User: The target is Selenoprotein W from Euplotes crassus.

Target sequence: MDSTTKGHIVVNYCGGCGYLPKARYVQEAVENRFPGDFSFDLKADVGKTGRLEVTVFVGDDTEGKLVHSKDKGQGFVKDSNVDSVLDSIAALLE

Starting binder sequence: QQFQQFQQLQQFQQLQQLRKKILKKFKKYMKKKAKEIKKIKDPVEKYLELNQLRNKFIEQNQDLFKKFEDDEKIFDLMAKAKDKIFLEIQ

Modelled complex:
Amino acid sequence: MDSTTKGHIVVNYCGGCGYLPKARYVQEAVENRFPGDFSFDLKADVGKTGRLEVTVFVGDDTEGKLVHSKDKGQGFVKDSNVDSVLDSIAALLE
Amino acid sequence: QQFQQFQQLQQFQQLQQLRKKILKKFKKYMKKKAKEIKKIKDPVEKYLELNQLRNKFIEQNQDLFKKFEDDEKIFDLMAKAKDKIFLEIQ
Repeated sequence: MDSTTKGHIVVNYCGGCGYLPKARYVQEAVENRFPGDFSFDLKADVGKTGRLEVTVFVGDDTEGKLVHSKDKGQGFVKDSNVDSVLDSIAALLE
Repeated sequence: QQFQQFQQLQQFQQLQQLRKKILKKFKKYMKKKAKEIKKIKDPVEKYLELNQLRNKFIEQNQDLFKKFEDDEKIFDLMAKAKDKIFLEIQ
């Protein structure tokens, strides 16, 4: 399938923790800021990992860029920090 | 200096009270829905349905969850309450 999208975003999250709505929040925020620019894969972890990790693959890149990591202490993506995440994604598209 | 410490205590207490309010609302929601889930014979399906109900509760109250800067504790408390309900409806 030829895609006119600018990239692909993977959100790895702890399904057992109940973090699916947090992952959906990320997708909704990105789609609002960058309509039609990204495809998404929201991947539930096997087990209780406690994580929420947002990785952006620009164009045909096989190495993703990690723009948000709860594992690295950044917490959930939420109203207070979502603009910083979106700005990091915008910088990748330049 | 003591004024800043007092304000930090008040903010912490307000967070604890909001966490209690959400947990109480969640427990009522889950107990009401558990009557229907109890009828499911397969324990794996029963557990998955309870997980879906928790996710729905979070989405229905997303404005409350969005306001918390770091509220991982409420997710842990909800998971424990959900697991307790799962054991009770076996």

Every structure and binding outcome here is computed from a model, not measured.

How does leucine in place of the binder's Ile74 change predicted affinity for the target?

Model: It probably leaves it about unchanged, so the starting design remains the parent sequence. Ile74, in the third helix, makes no steady target contact, and leucine is similarly sized and hydrophobic. The candidate's placement on the target is uncertain, however.

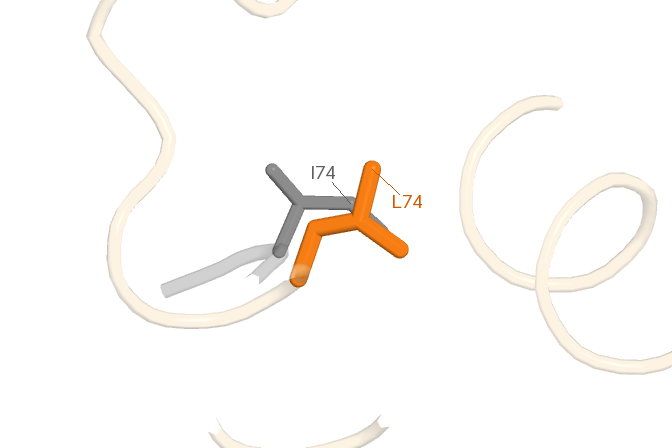
Leucine in place of Ile74, with no target residue near enough to draw; close-ups show old side chains in gray, new ones in orange and target residues in blue. These views use one predicted model apiece and draw its polar contacts as dashes; the text goes by what most predictions agree on, which may be fewer bonds.

User: Does arginine in place of Phe68 make the modelled association less stable?

Model: Yes, it is predicted to be less stable, so the replacement is dropped. Phe68, in the second helix, has no lasting target contact, and the candidate cannot be placed reliably, so contacts give no explanation. Swapping a hydrophobic ring for a charge might disturb the binder's own packing.

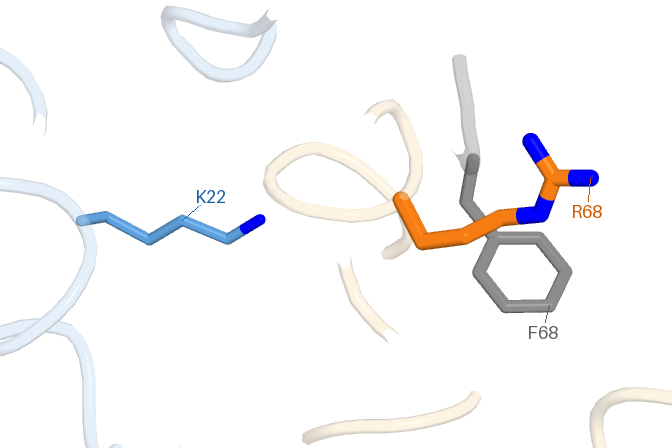
Arginine in place of Phe68, overlaid on the parent's pose, with target Lys22.

User: Are leucine in place of Ile58 and glutamate in place of Phe68 together likely to strengthen binding?

Model: No, they are predicted to weaken it, and neither is kept. Ile58, in the second helix, rests against target Pro21, while Phe68 again gives way to a charged residue. The candidate has no dependable pose, and either replacement could be responsible.

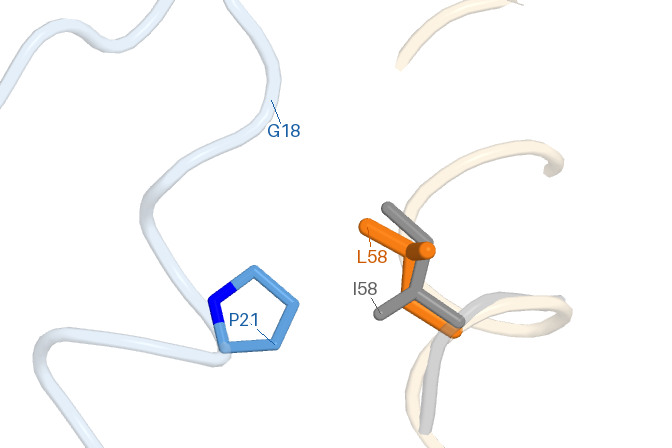
Leucine in place of Ile58, overlaid on the parent's pose, with target Gly18 and Pro21.

User: Is the candidate with glutamate in place of Arg54 and asparagine in place of Asp70 going to bind worse?

Model: Yes, worse by prediction, so the parent sequence stays. Arg54, in the second helix, hydrogen-bonds to the backbone of target Gly15 and Gly16 and lies against Gly18. Asp70, in a binder loop, only grazes target Lys78. Glutamate cannot donate arginine's hydrogen bonds, but the new pose is uncertain and the two effects cannot be separated.

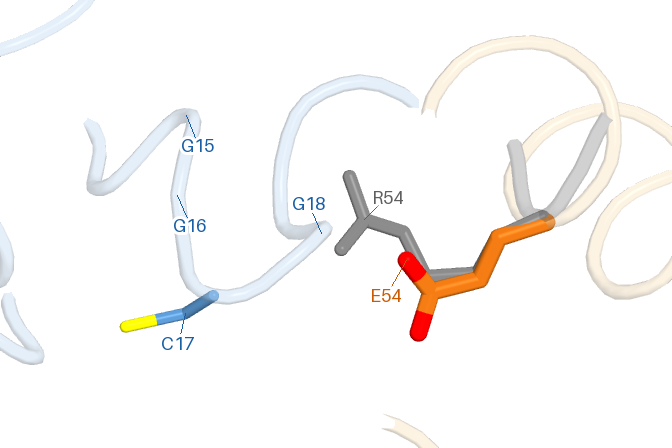
Glutamate in place of Arg54, overlaid on the parent's pose, with target Gly15, Gly16, Cys17 and Gly18.

User: Is asparagine in place of Asp71 better, worse or the same as the parent sequence for binding?

Model: Worse, the prediction says, and it is set aside. Asp71, in the loop before the third helix, just brushes target Phe76, and no reliable pose emerges with asparagine. So faint a contact does not explain the loss.

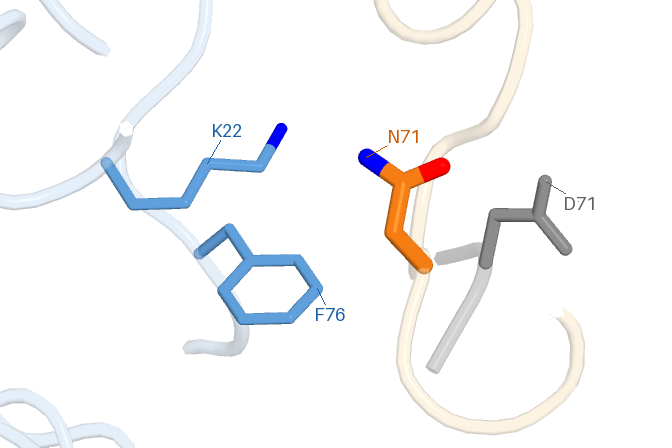
Asparagine in place of Asp71, overlaid on the parent's pose, with target Lys22 and Phe76.

User: Are glutamate in place of Arg54 and arginine in place of Gln62 harmful or helpful to the complex?

Model: They are predicted to be harmful, so the starting design stands. Gln62, in the second helix, has no steady target contact, and the candidate's pose is unresolved. Both candidates with Glu54 fare worse, suggesting that an acid suits the target's glycine-rich loop poorly, though neither tests it alone.

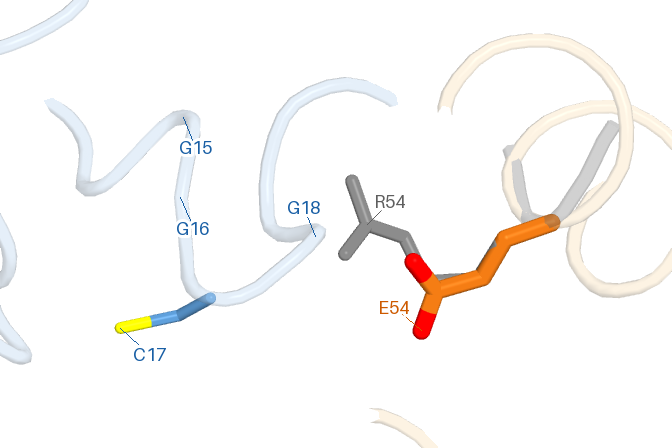
Glutamate in place of Arg54, overlaid on the parent's pose, with target Gly15 through Gly18.

User: How does tyrosine in place of Phe75 change affinity?

Model: It raises predicted affinity, and this candidate becomes the parent sequence. Phe75, in the third helix, packs against target Tyr19, Lys22 and Phe76. Tyrosine keeps Tyr19 and Lys22 and meets Gly18 instead of Phe76. The ring preserves aromatic packing, while the added hydroxyl plausibly extends its reach toward the glycine-rich loop.

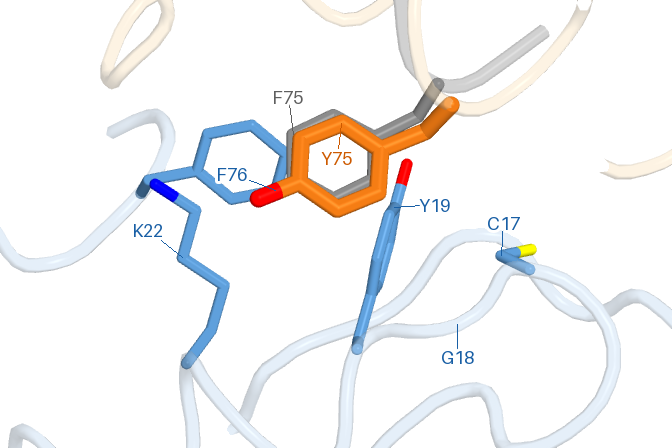
Tyrosine in place of Phe75, with target Cys17, Gly18, Tyr19, Lys22 and Phe76.

User: Does methionine in place of Arg54 make the association less stable?

Model: No, the modelled association becomes far more stable, and Met54 joins Tyr75 in the parent sequence. Arginine here hydrogen-bonds to the backbone of target Gly15 and touches Gly18, whereas methionine packs against Gly16 and Cys17. The binder's Asn51 now meets Gly15, and its Asn55 bonds to that residue's backbone and touches Gly18. A flexible, uncharged side chain probably fits this loop better than either charged one, letting its neighbours supply the hydrogen bonding.

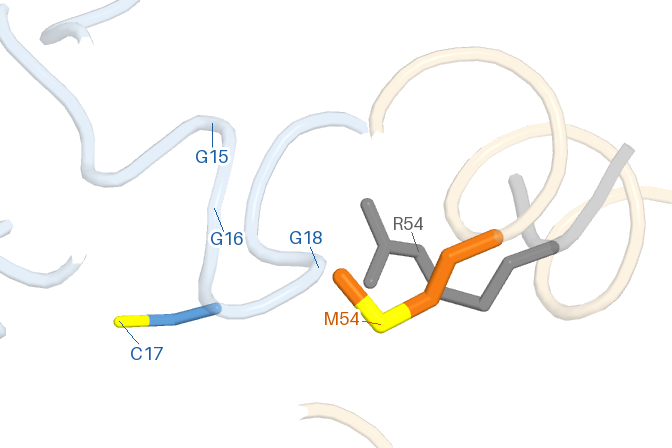
Methionine in place of Arg54, with target Gly15, Gly16, Cys17 and Gly18.

User: Is glutamate in place of Lys33 likely to strengthen binding?

Model: No, it is predicted to be about neutral and is not adopted. Position 33, in the first helix, makes no steady target contact with either residue, which probably explains why reversing its charge matters so little.

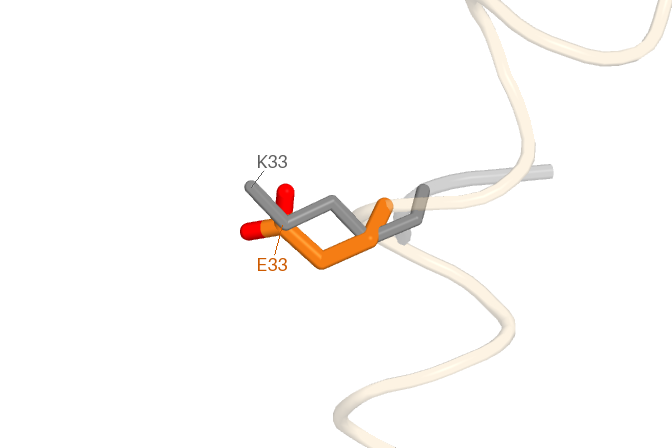
Glutamate in place of Lys33, with no target residue close enough to draw.

User: Is the candidate with arginine in place of Glu69 going to bind worse?

Model: Yes, it is expected to bind worse, so Glu69 stays. This loop residue makes a backbone hydrogen bond with target Lys22 and packs against Lys78, although it sits near the like charge of Asp79. Arginine removes that repulsion but only skims target Lys22 and Phe76. The salt bridge from binder Lys66 to target Asp79 also disappears, as does binder Glu72's packing against target Lys70.

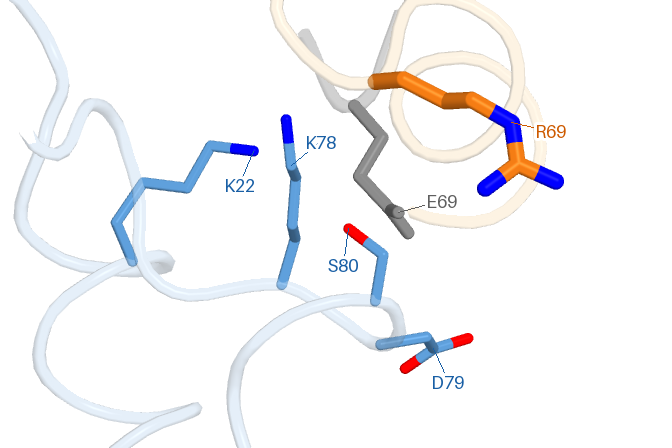
Arginine in place of Glu69, with target Lys22, Lys78, Asp79 and Ser80.

User: Is tyrosine in place of Glu69 better, worse or the same as the parent sequence?

Model: Predicted binding is worse, and the parent sequence is unchanged. Tyrosine keeps the backbone bond with target Lys22, packs against Lys22, Val77 and Lys78, and hydrogen-bonds to Val77's backbone. Binder Tyr75 gains a hydrogen bond to Lys22 but loses a contact it has with target Phe76 in the current parent. As with arginine, the Lys66 salt bridge and Glu72 packing vanish. Glutamate thus seems to support a surrounding network worth more than the extra local contacts.

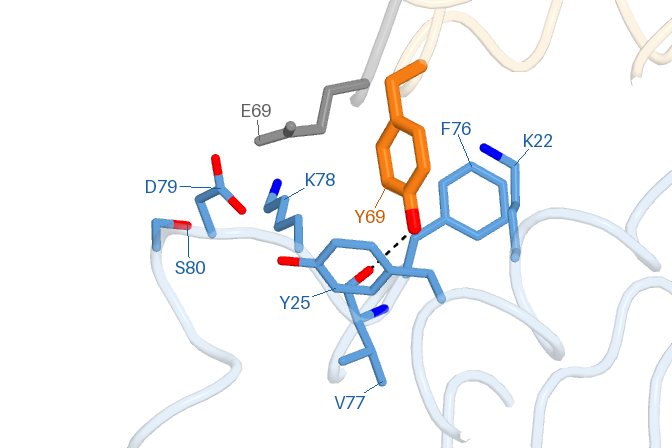
Tyrosine in place of Glu69, with target Lys22, Tyr25 and Phe76 through Ser80.

User: Is methionine in place of Ile58 harmful or helpful to the complex?

Model: It is very harmful in the prediction, so Ile58 is retained. Both side chains pack against target Gly18 and Pro21, but their surroundings differ. Binder Glu59 gains contact with target Leu20, and binder Lys82 trades packing on target Gly16 for a backbone hydrogen bond. Binder Glu72 and Tyr75 lose their packing against target Lys70 and Phe76, respectively. Isoleucine's compact, branched shape may set the binder's seating more precisely, though the contacts hardly account for so large a drop.

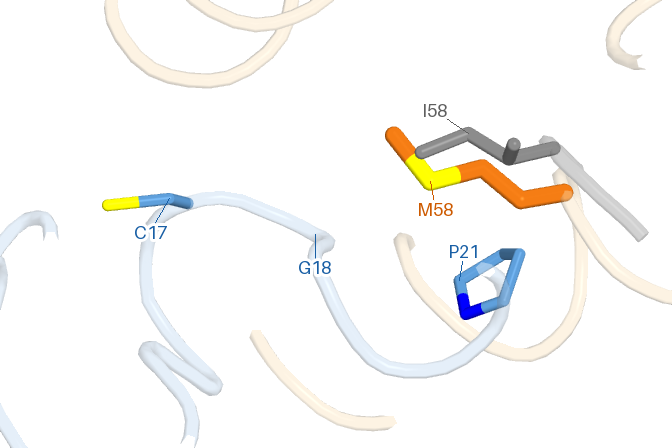
Methionine in place of Ile58, with target Cys17, Gly18 and Pro21.

User: How do aspartate in place of Asn55 and leucine in place of Glu59 change affinity?

Model: Together they raise predicted affinity, and both enter the parent sequence. Both lie in the second helix. Asn55 hydrogen-bonds to the backbone of target Gly15, Tyr19 and Leu20 and packs against Gly18 and Leu20; aspartate keeps only the Leu20 packing. Leucine keeps Glu59's contact with target Pro21 but gives up the packing and salt bridge with Arg24. Binder Asn51 gains a hydrogen bond to Gly15's backbone, and Met54 shifts from Gly16 to Gly18. Leucine may suit proline's nonpolar ring, but neither replacement can be credited alone.

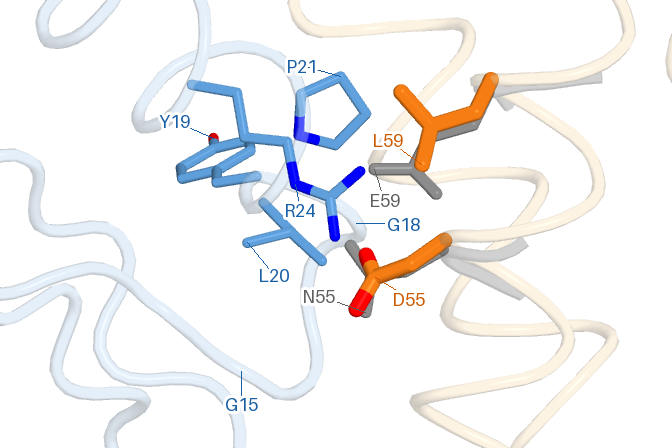
Aspartate in place of Asn55 and leucine in place of Glu59, with target Gly15, Gly18, Tyr19, Leu20, Pro21 and Arg24.

User: Does lysine in place of Gln4 make the association less stable?

Model: No, computed stability is about the same, and Gln4 stays. Neither side chain, early in the first helix, has a steady hold on the target, so the added charge has no evident partner there.

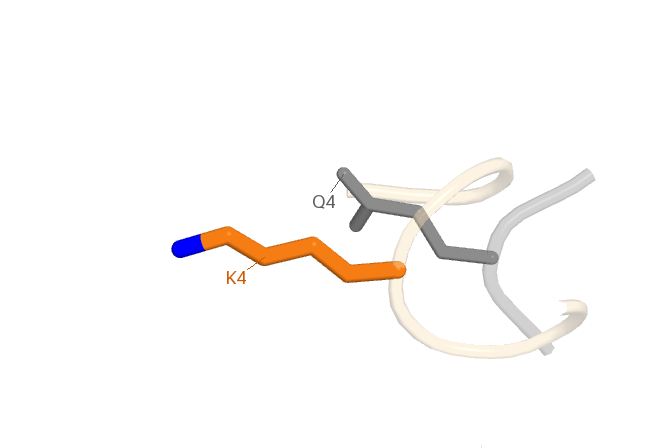
Lysine in place of Gln4, with no target residue near enough to show.

User: Is valine in place of Asp55 likely to strengthen binding?

Model: No, it is predicted to weaken it, so Asp55 is kept. Valine retains the packing against target Leu20 and adds Pro21, but binder Asn51 loses both its hydrogen bond and its packing with target Gly15. A small polar residue may suit this spot beside exposed target backbone better than valine, which also tends to fit helices poorly.

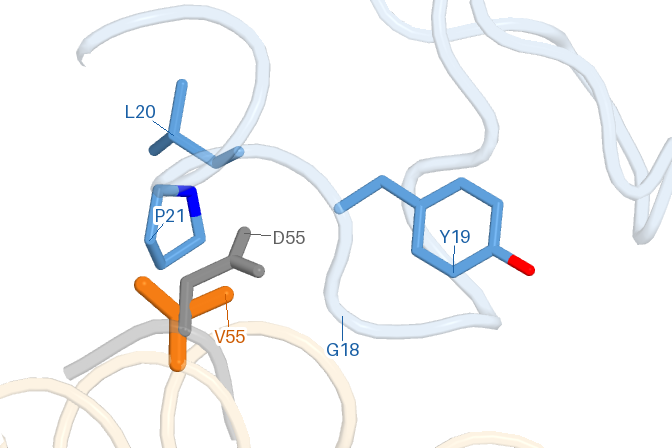
Valine in place of Asp55, with target Gly18, Tyr19, Leu20 and Pro21.

User: Is the candidate with arginine in place of Glu36 going to bind worse?

Model: No, it is expected to bind about equally, and the parent sequence stands. Neither residue at this first-helix position keeps contact with the target, consistent with the charge reversal having little effect.

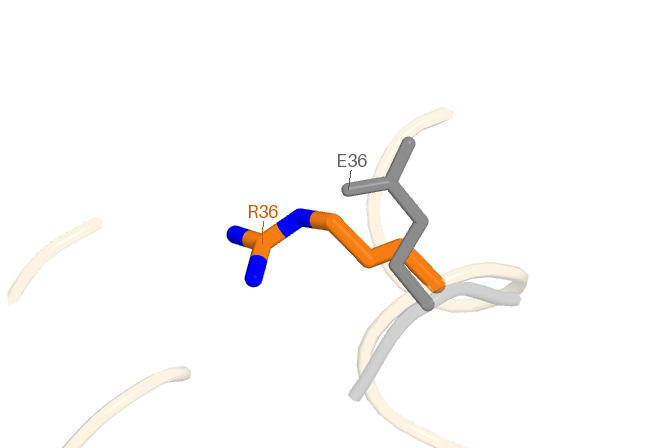
Arginine in place of Glu36, with no target residue within drawing range.

User: Which design is best overall, and what does this target want from a binder?

Model: The best carries Met54, Asp55, Leu59 and Tyr75. It is predicted to bind far better than the starting design, with a confidently modelled interface.

Its sequence: QQFQQFQQLQQFQQLQQLRKKILKKFKKYMKKKAKEIKKIKDPVEKYLELNQLMDKFILQNQDLFKKFEDDEKIYDLMAKAKDKIFLEIQ

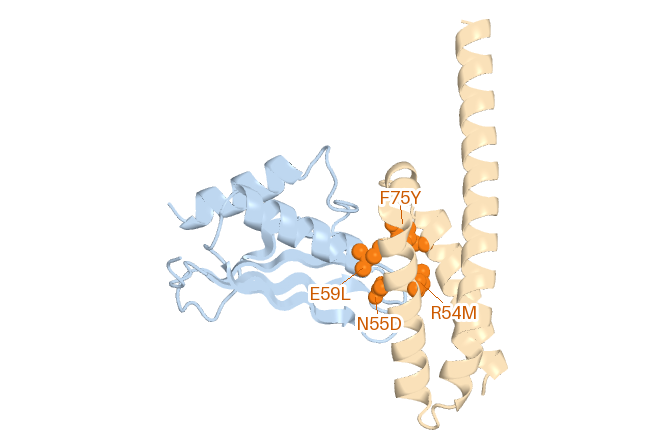
The whole final complex, with the target pale blue, the binder pale orange and side chains that differ from the start as orange spheres.

The predictions favor close, largely uncharged packing over the target's stretch from Gly15 to Lys22. On the binder, that means flexible methionine at 54 against Cys17 and Gly18, branched isoleucine at 58 against Gly18 and Pro21, and aromatic tyrosine at 75 across Gly18, Tyr19 and Lys22. Asn51 supplies a hydrogen bond to Gly15's backbone. Small, polar Asp55 beside target Leu20 and nonpolar Leu59 on Pro21 are favored as a pair.

Around this core, the modelled binder offers complementary charges: Lys66 pairs with target Asp79, while Asp70, Glu72 and Asp83 pair with target Lys78, Lys70 and Lys48, respectively. Glu69 appears to support part of this network.

The predictions argue against methionine at 58, valine at 55, arginine or tyrosine at 69, arginine at 68 and asparagine at 71. At 54, arginine trails methionine and glutamate looks doubtful. Changing charge at first-helix positions 4, 33 and 36 offers little. Above all, they favor side chains that preserve their neighbours' contacts over ones that merely add their own.